# Pairing with a strand, leaning on a helix: a minibinder against an SRPBCC family protein

The surface in question has two parts. One is a target strand running from Glu3 to Pro9, with Phe4, Met6 and Ala8 offering greasy contacts and Lys7 a positive charge. The other is a target helix presenting Glu123, Ser127, Met130, Ala131 and Lys135. The target is a bacterial SRPBCC family protein, and the binder is a 94-residue minibinder.

Target sequence: MTEFVMKAPFEVSADELWGTVGNWHRVDAFLPMITSCETTGGEPGANRHIRIEGGHWVKEELMRYEPEIRSYTYAILESSFPFRDYVATMKILEDPEGGCEFEWSCRFRPDGASEDEVIGIMEHFYSTGMAELGKLHSGTEATSGDAAQ

Starting binder: PRRSVVESGGIRLELDEDDILTVTDPDGNTYRVNVRELSPELQRQWPPIGDPDAPERREPRVSPDGDRVHVLVRIHHPDGRIEVVFLSAPYVPR

Modelled complex:
Amino acid sequence: MTEFVMKAPFEVSADELWGTVGNWHRVDAFLPMITSCETTGGEPGANRHIRIEGGHWVKEELMRYEPEIRSYTYAILESSFPFRDYVATMKILEDPEGGCEFEWSCRFRPDGASEDEVIGIMEHFYSTGMAELGKLHSGTEATSGDAAQ
Amino acid sequence: PRRSVVESGGIRLELDEDDILTVTDPDGNTYRVNVRELSPELQRQWPPIGDPDAPERREPRVSPDGDRVHVLVRIHHPDGRIEVVFLSAPYVPR
């Protein structure tokens, strides 16, 4: 079982970032490689059907939805990718100094590819998401960074 | 002189007025690169990040819009967990 987490800081509030990340129905809002994203509902047990550029696809199930702690957990039931037993959590943590941190974690078993190859797949999708969230919610980090010296 | 600094997860990212990026890990090891010297083809792609045997450093990428530098730092925990810290700093090409 491989355990993987990506963390990224953001200057916007946790509630603002959660407004994008916490929308189970629209994970495509920050994953531009997704060509279709459809759900059967918004409660645990609901499915999410994702199509991706290049003919890849993912079918997911919502396992837990905990907006009070800005978190949801989902599993991949099946996909075109070379892994199995995938469960992931998206979570937004408040930063006491201002801003927030997006923690996107998963566990999985490689299946038909090496561990390093599957970690590379996760890095690709997760980092693309982090970059797009920065673009959608950006502007304030540049001002803060310029003043730091 | 313009300078940007971003910190998270014990990782420090600095971009100075000469477009020199410095990434410092929690142990104080540094990686330095001139952002103007990064390959445009590599910067437009999201390839797998560098050698996993060097987890404290990643090859930086200029964002598709050209206004940021992104860095991934992979940390291999002793218990086998893989952690990646994503940092982003504003970049104004000169």

In this starting reference, the binder's strand 7 (Arg81 to Leu87) lay along the target strand, joined by backbone hydrogen bonds. Strand 6 (His70, Leu72, Arg74) faced the helix. Every structure and every outcome here was computed; nothing was measured at the bench.

## The middle of strand 7

Predicted scoring of V5I + V84T against the target placed it below the reference, which stayed unchanged. Binder Val84 had touched target Phe4, Met6 and Glu123; Thr84 lost Glu123. Nearby, Arg81 let go of Glu3, and Ile82 lost Phe4 and a backbone bond to Glu3. Threonine's extra polarity probably suited this greasy patch less. Residue 5 touched nothing on the target before or after, though its share can't be separated.

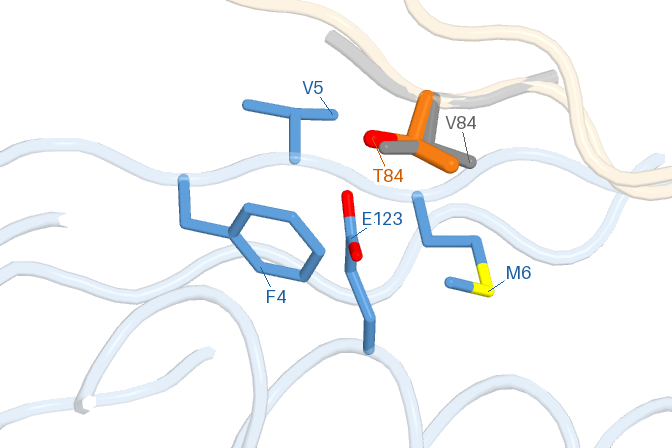
V84T on the binder, with the old side chain in gray, the new one in orange and target residues Phe4, Val5, Met6 and Glu123 in blue. Only one of the repeated predictions is pictured each time, with dashes for its possible hydrogen bonds; some don't hold up in repeat predictions, and the text doesn't count them.

All told, the I82R + V84T + F86K mutant was predicted to bind the target far more weakly, and the reference stood. Ile82 had packed on target Phe4, and Phe86 on Met6, Ala8, Ser127, Met130 and Ala131. With the three swaps together, the model settled on no trustworthy pose, so there were no new contacts to read. A likely reason is that two positive charges replaced greasy side chains.

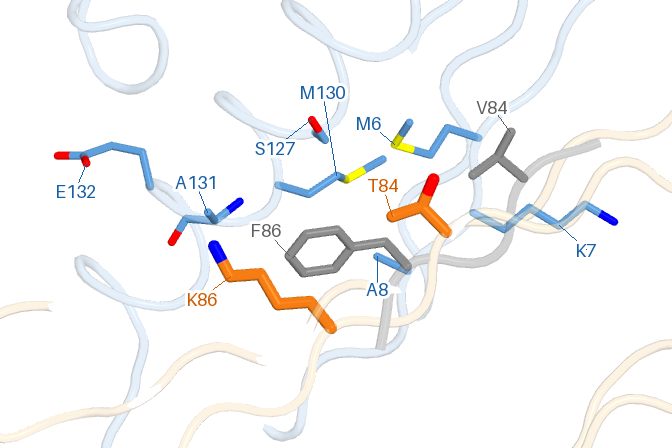
F86K and V84T laid onto the earlier design's pose, near target residues Met6, Lys7, Ala8, Ser127, Met130, Ala131 and Glu132.

Bottom line on R81Q + V85S: predicted binding was essentially unaffected, and the reference was kept. Arg81 had rested on target Glu3; Gln81 reached both Glu3 and Val5. Residue 85 only brushed Lys7, as valine or as serine. The pose shifted, with binder Ile49 gaining Asp116 and Leu87 losing Pro9. Arg81 had formed no salt bridge, which may be why losing its charge cost little.

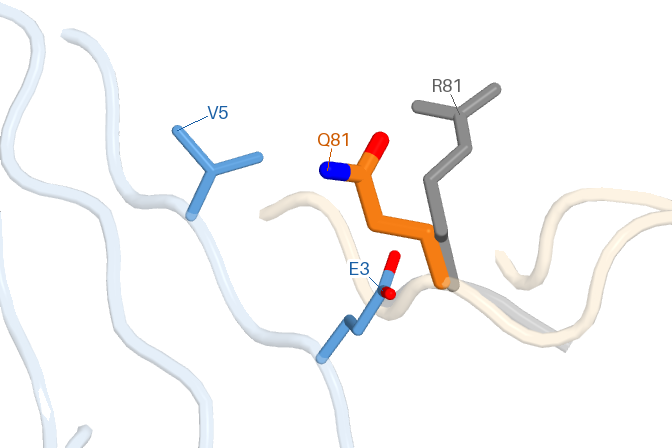
R81Q on the binder, beside target residues Glu3 and Val5.

## Charged side chains at 83 and 74

Predicted scoring of R68S + E83D against the target placed it far below the reference, so neither swap was kept. Glu83 had packed on target Val5 and Lys7 and formed a salt bridge with Lys7. Asp83 kept the charge but only grazed both residues, probably because its side chain is shorter. The pose also moved, losing Arg58's salt bridge to Glu123 and His70's contact with Ala131. Residue 68 had no steady target contact either way.

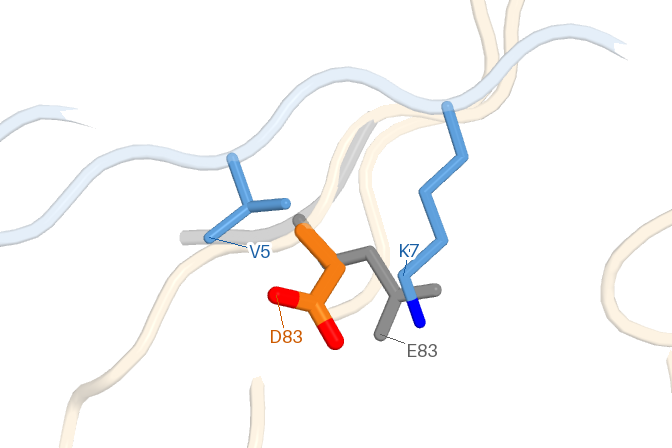
E83D on the binder, beside target residues Val5 and Lys7.

All told, the R74D + V85T mutant was predicted to bind the target far more weakly, leaving the reference in place. Binder Arg74 had formed a salt bridge with target Glu123; Asp74 put a second negative charge near it, and repulsion is the likely problem. The pose shifted and Val84 lost its contact with Glu123. Thr85 brushed Lys7 just as Val85 had.

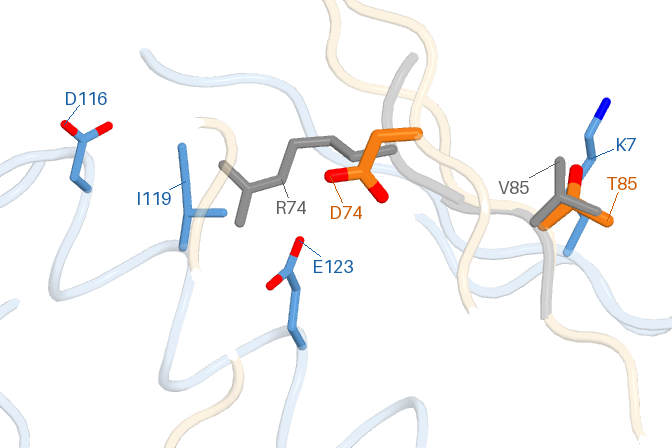
R74D and V85T on the binder, near target residues Lys7, Asp116, Ile119 and Glu123.

## Size along strand 7

Bottom line on V84I + L87F: poorer predicted binding, with the reference retained. Ile84 kept all of Val84's contacts, and Phe87 still sat on target Pro9. Around them, though, the pose shifted: Ser4 and Val6 gained Pro9, while Ser8 lost it, Arg58 lost its salt bridge to Glu123, and Leu72 lost Met6. Both swaps added bulk, which may have disturbed a good fit.

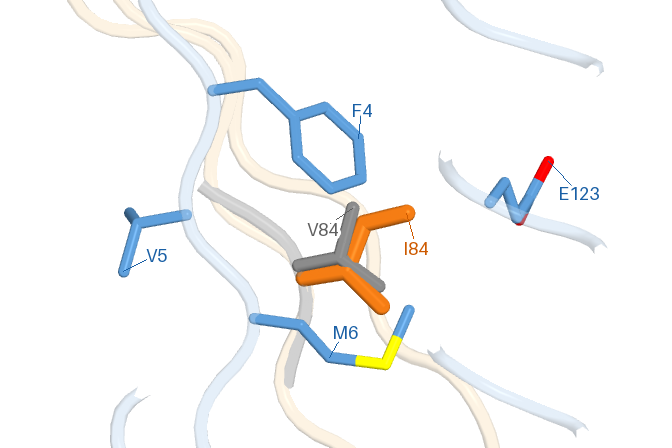
V84I on the binder, near target residues Phe4, Val5, Met6 and Glu123.

Predicted scoring of R3A + S4Q + V84W against the target placed it below the reference, which didn't change. Trp84 kept valine's contacts and added target Ile119, while Gln4 gained a hydrogen bond to the backbone of Pro9. Yet the pose moved: Ser8 lost Pro9, Leu72 lost Ser127, and Arg74 lost its salt bridge to Glu123, although Arg61 gained one there. Tryptophan's size may have forced that trade. Residue 3 touched nothing in either version.

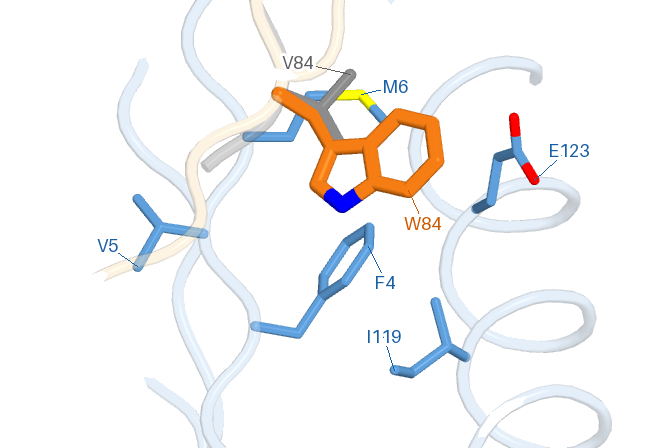
V84W on the binder, near target residues Phe4, Val5, Met6, Ile119 and Glu123.

All told, the Q45E + I82V mutant was predicted to bind the target about as well as the reference, which was kept. Val82 held the backbone bonds to target Glu3 and Val5, stayed on Phe4 and also touched Ile119. Valine is slightly smaller but just as greasy, which probably explains the small effect. Residue 45 made no steady contact before or after.

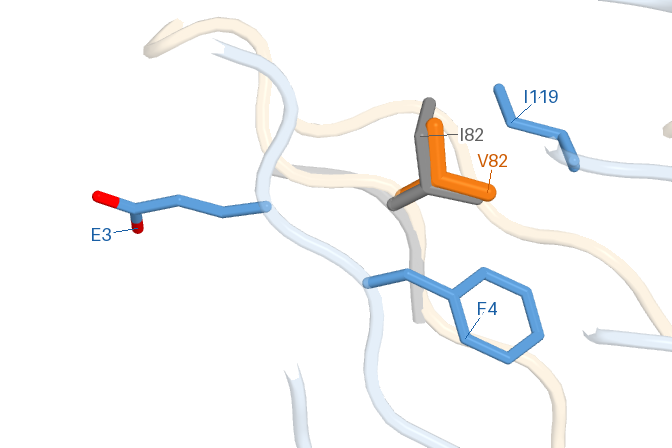
I82V on the binder, near target residues Glu3, Phe4 and Ile119.

## Positions 83, 70 and 82

Bottom line on P64V + E83L: improved predicted binding, and both swaps went into the new reference. Leu83 still packed on target Val5 and Lys7 but gave up the salt bridge to Lys7. Elsewhere, Arg74 gained a salt bridge with Asp116 and Arg58 lost its own with Glu123. Residue 64 had no steady contact either way. The contacts don't show which swap helped.

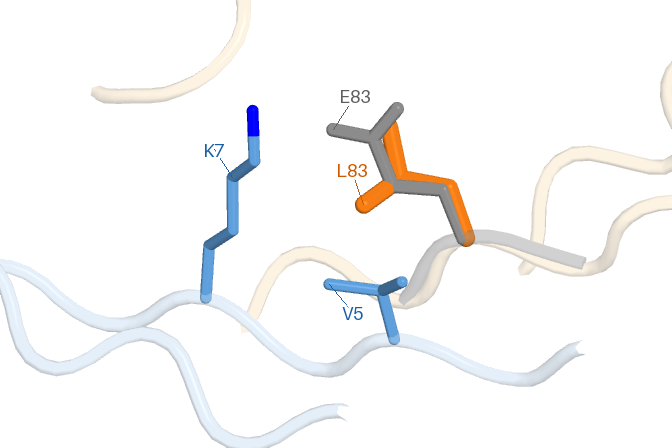
E83L on the binder, beside target residues Val5 and Lys7.

Predicted scoring of R3M + H70Y against the target placed it below this new reference, which was kept. His70 had packed on target Ala131, and so did Tyr70; residue 3 stayed clear of the target. The listed contacts don't explain the drop.

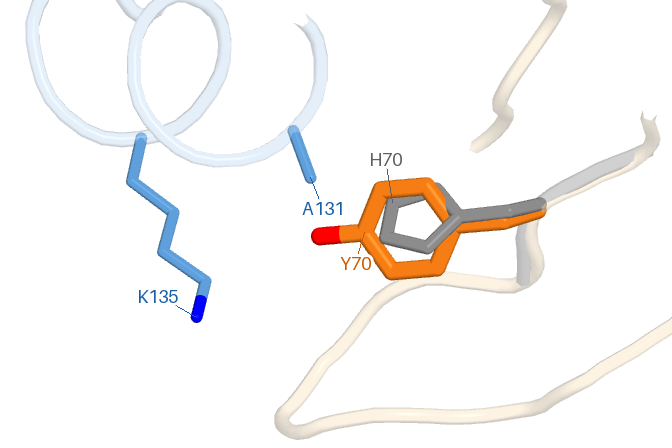
H70Y on the binder, near target residues Ala131 and Lys135.

All told, the S4A + I82Y mutant was predicted to bind the target more weakly, so the reference held. Tyr82 kept Ile82's contacts with Phe4 and Ile119 and its backbone bonds, then added Thr2 and Glu115, including a hydrogen bond to Glu115. More contact didn't bring a better prediction; the larger side chain may simply have fitted less comfortably. Residue 4 had no steady contact in either form.

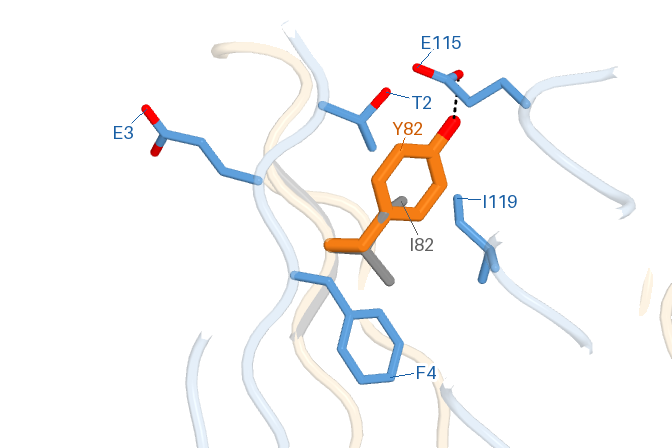
I82Y on the binder, near target residues Thr2, Glu3, Phe4, Glu115 and Ile119.

## The end of strand 7 and Phe86

Bottom line on V85A + L87V: far poorer predicted binding, and no change to the reference. Val87 still packed on target Pro9, and Ala85 still only brushed Lys7. The pose shifted, but the contacts don't account for so large a fall. Both swaps did trim greasy bulk.

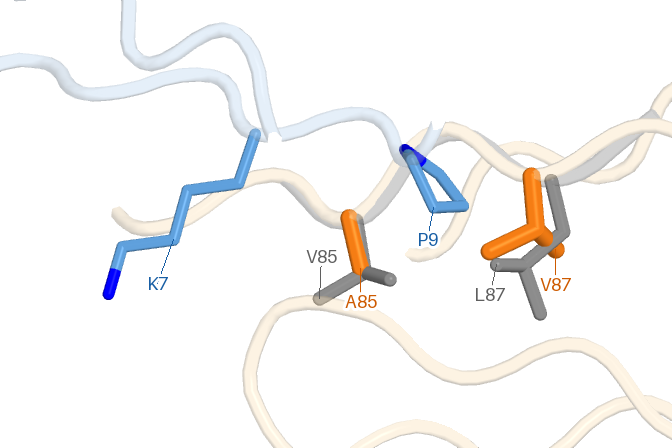
L87V and V85A on the binder, near target residues Lys7 and Pro9.

Predicted scoring of R2D + S4N + F86L against the target placed it far below the reference, which remained. Phe86 had bridged the two surfaces, touching Met6 and Ala8 on the strand and Ser127, Met130 and Ala131 on the helix. The mutant gave no reliable pose. Leucine is greasy but smaller and not aromatic, so it may have filled this site poorly. Residues 2 and 4 had made no steady contact beforehand.

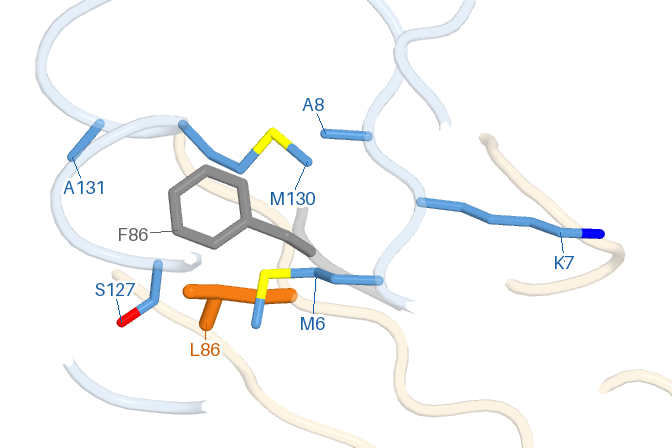
F86L laid onto the earlier design's pose, near target residues Met6, Lys7, Ala8, Ser127, Met130 and Ala131.

## Position 83 again, and the helix-facing strand

All told, the P47Q + S63R + L83E mutant was predicted to bind the target more strongly, and it became the reference. Glu83 returned, packing on target Val5 and Lys7 as leucine had, and restoring the salt bridge to Lys7. That pairing of opposite charges may have helped, but the swaps came together. Residues 47 and 63 had no steady contact before or after.

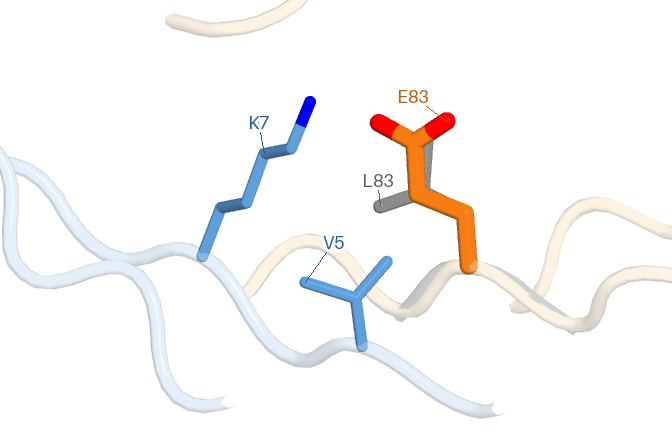
L83E on the binder, beside target residues Val5 and Lys7.

Bottom line on R74Q + F86Y: predicted binding roughly unaffected, with the reference kept. Tyr86 preserved all of Phe86's contacts, plausibly because it is also a large aromatic. Gln74 replaced arginine's salt bridges to target Asp116 and Glu123 with a hydrogen bond to Glu123. His70 lost Ala131.

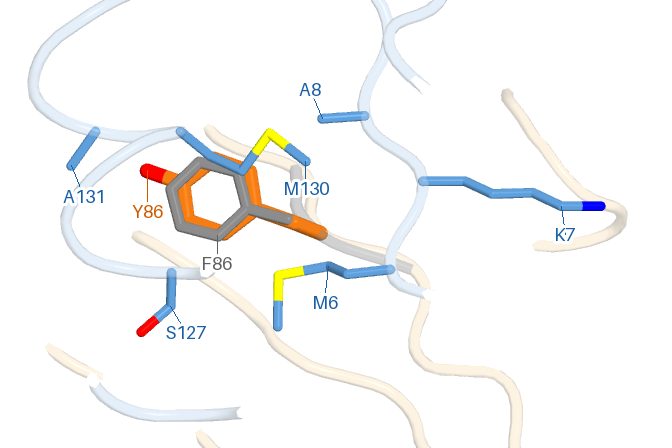
F86Y on the binder, near target residues Met6, Lys7, Ala8, Ser127, Met130 and Ala131.

Predicted scoring of D67N + L72K + R74L against the target placed it about level with the reference, which stayed. Leu72 had packed on target Met6 and Ser127; Lys72 instead formed a salt bridge with Glu123. Leu74 merely grazed Glu123, giving up arginine's salt bridges, and Arg61 lost its own to Glu123. Moving a positive charge from 74 to 72 may have balanced the books. Residue 67 touched nothing throughout.

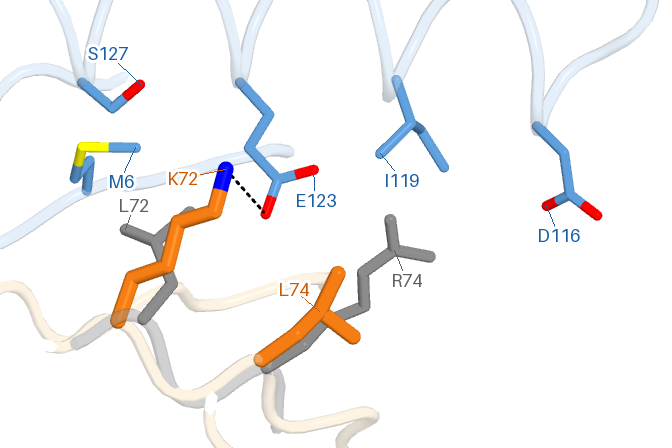
L72K and R74L on the binder, near target residues Met6, Asp116, Ile119, Glu123 and Ser127.

## The rim: positions 53, 63 and 8

All told, the D53R + R63Y mutant was predicted to bind the target more strongly, and it took over as the reference. Tyr63 lightly touched target Ser127, where Arg63 had made no steady contact; residue 53 had none in either form. Trp46 gained Glu123, while Arg61 lost its salt bridge there and Val84 its contact. These mixed changes don't clearly explain the gain.

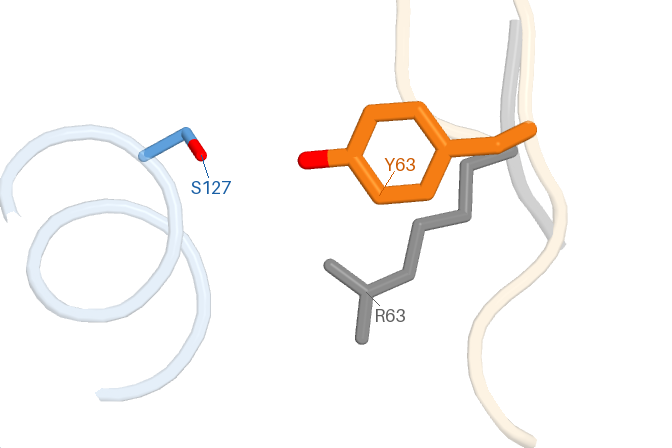
R63Y on the binder, beside target residue Ser127.

Bottom line on S8Y + I82V: predicted binding about unchanged, and the reference was not replaced. Ser8 had packed on target Pro9 and hydrogen-bonded to Glu101. Tyr8 kept both and spread onto Lys7, Ala8 and Glu101, but Leu87 lost Pro9, which may have offset the gain. Val82 matched Ile82's contacts.

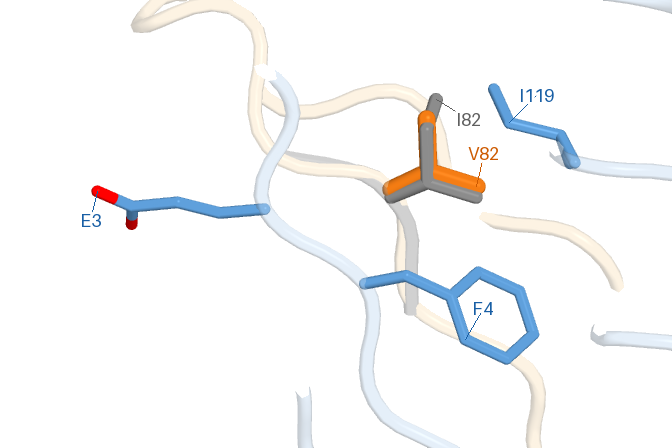
I82V on the binder, near target residues Glu3, Phe4 and Ile119.

The best design overall was therefore the D53R + R63Y mutant. Relative to the start it carried P47Q, D53R, S63Y and P64V, with Glu83 back in place, and its predicted binding was far stronger.

Final binder: PRRSVVESGGIRLELDEDDILTVTDPDGNTYRVNVRELSPELQRQWQPIGDPRAPERREPRVYVDGDRVHVLVRIHHPDGRIEVVFLSAPYVPR

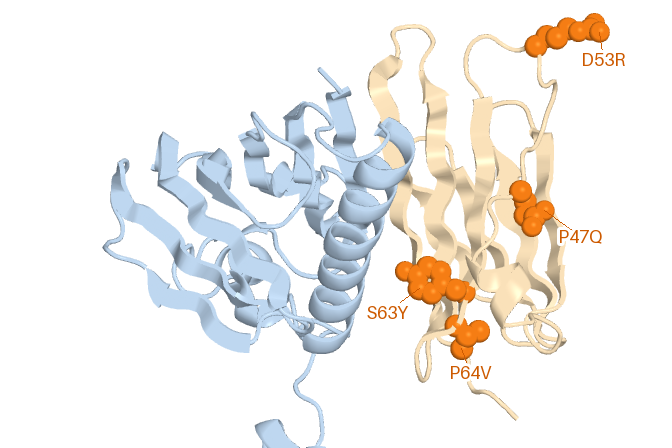
The whole final complex, with the target in pale blue, the binder in pale orange and side chains that differ from the start as orange spheres.

## What this target wants from a binder

The predictions favor a strand that pairs with target residues Glu3 to Lys7 and carries side chains of the right size. At 86, they favor a large aromatic: phenylalanine and tyrosine scored alike, while mutants with lysine or leucine lost the pose. At 84, valine was never beaten; threonine, isoleucine and tryptophan all appeared in weaker mutants. At 82, isoleucine or valine served, whereas tyrosine and arginine came with losses. Leucine at 87 also outlasted phenylalanine and valine.

Opposite Lys7, glutamate at 83 looks best supported. Leucine was workable, but the shorter aspartate came with a large loss. Facing Glu123, strand 6 should offer a positive or hydrogen-bonding group at 72 or 74, and a negative charge at 74 is best avoided.

Nearly all these swaps were tested in company, so each lesson is a lean, not a proof. The changes at 47, 53, 63 and 64 arrived with predicted gains despite little or no target contact, and their separate effects remain unknown.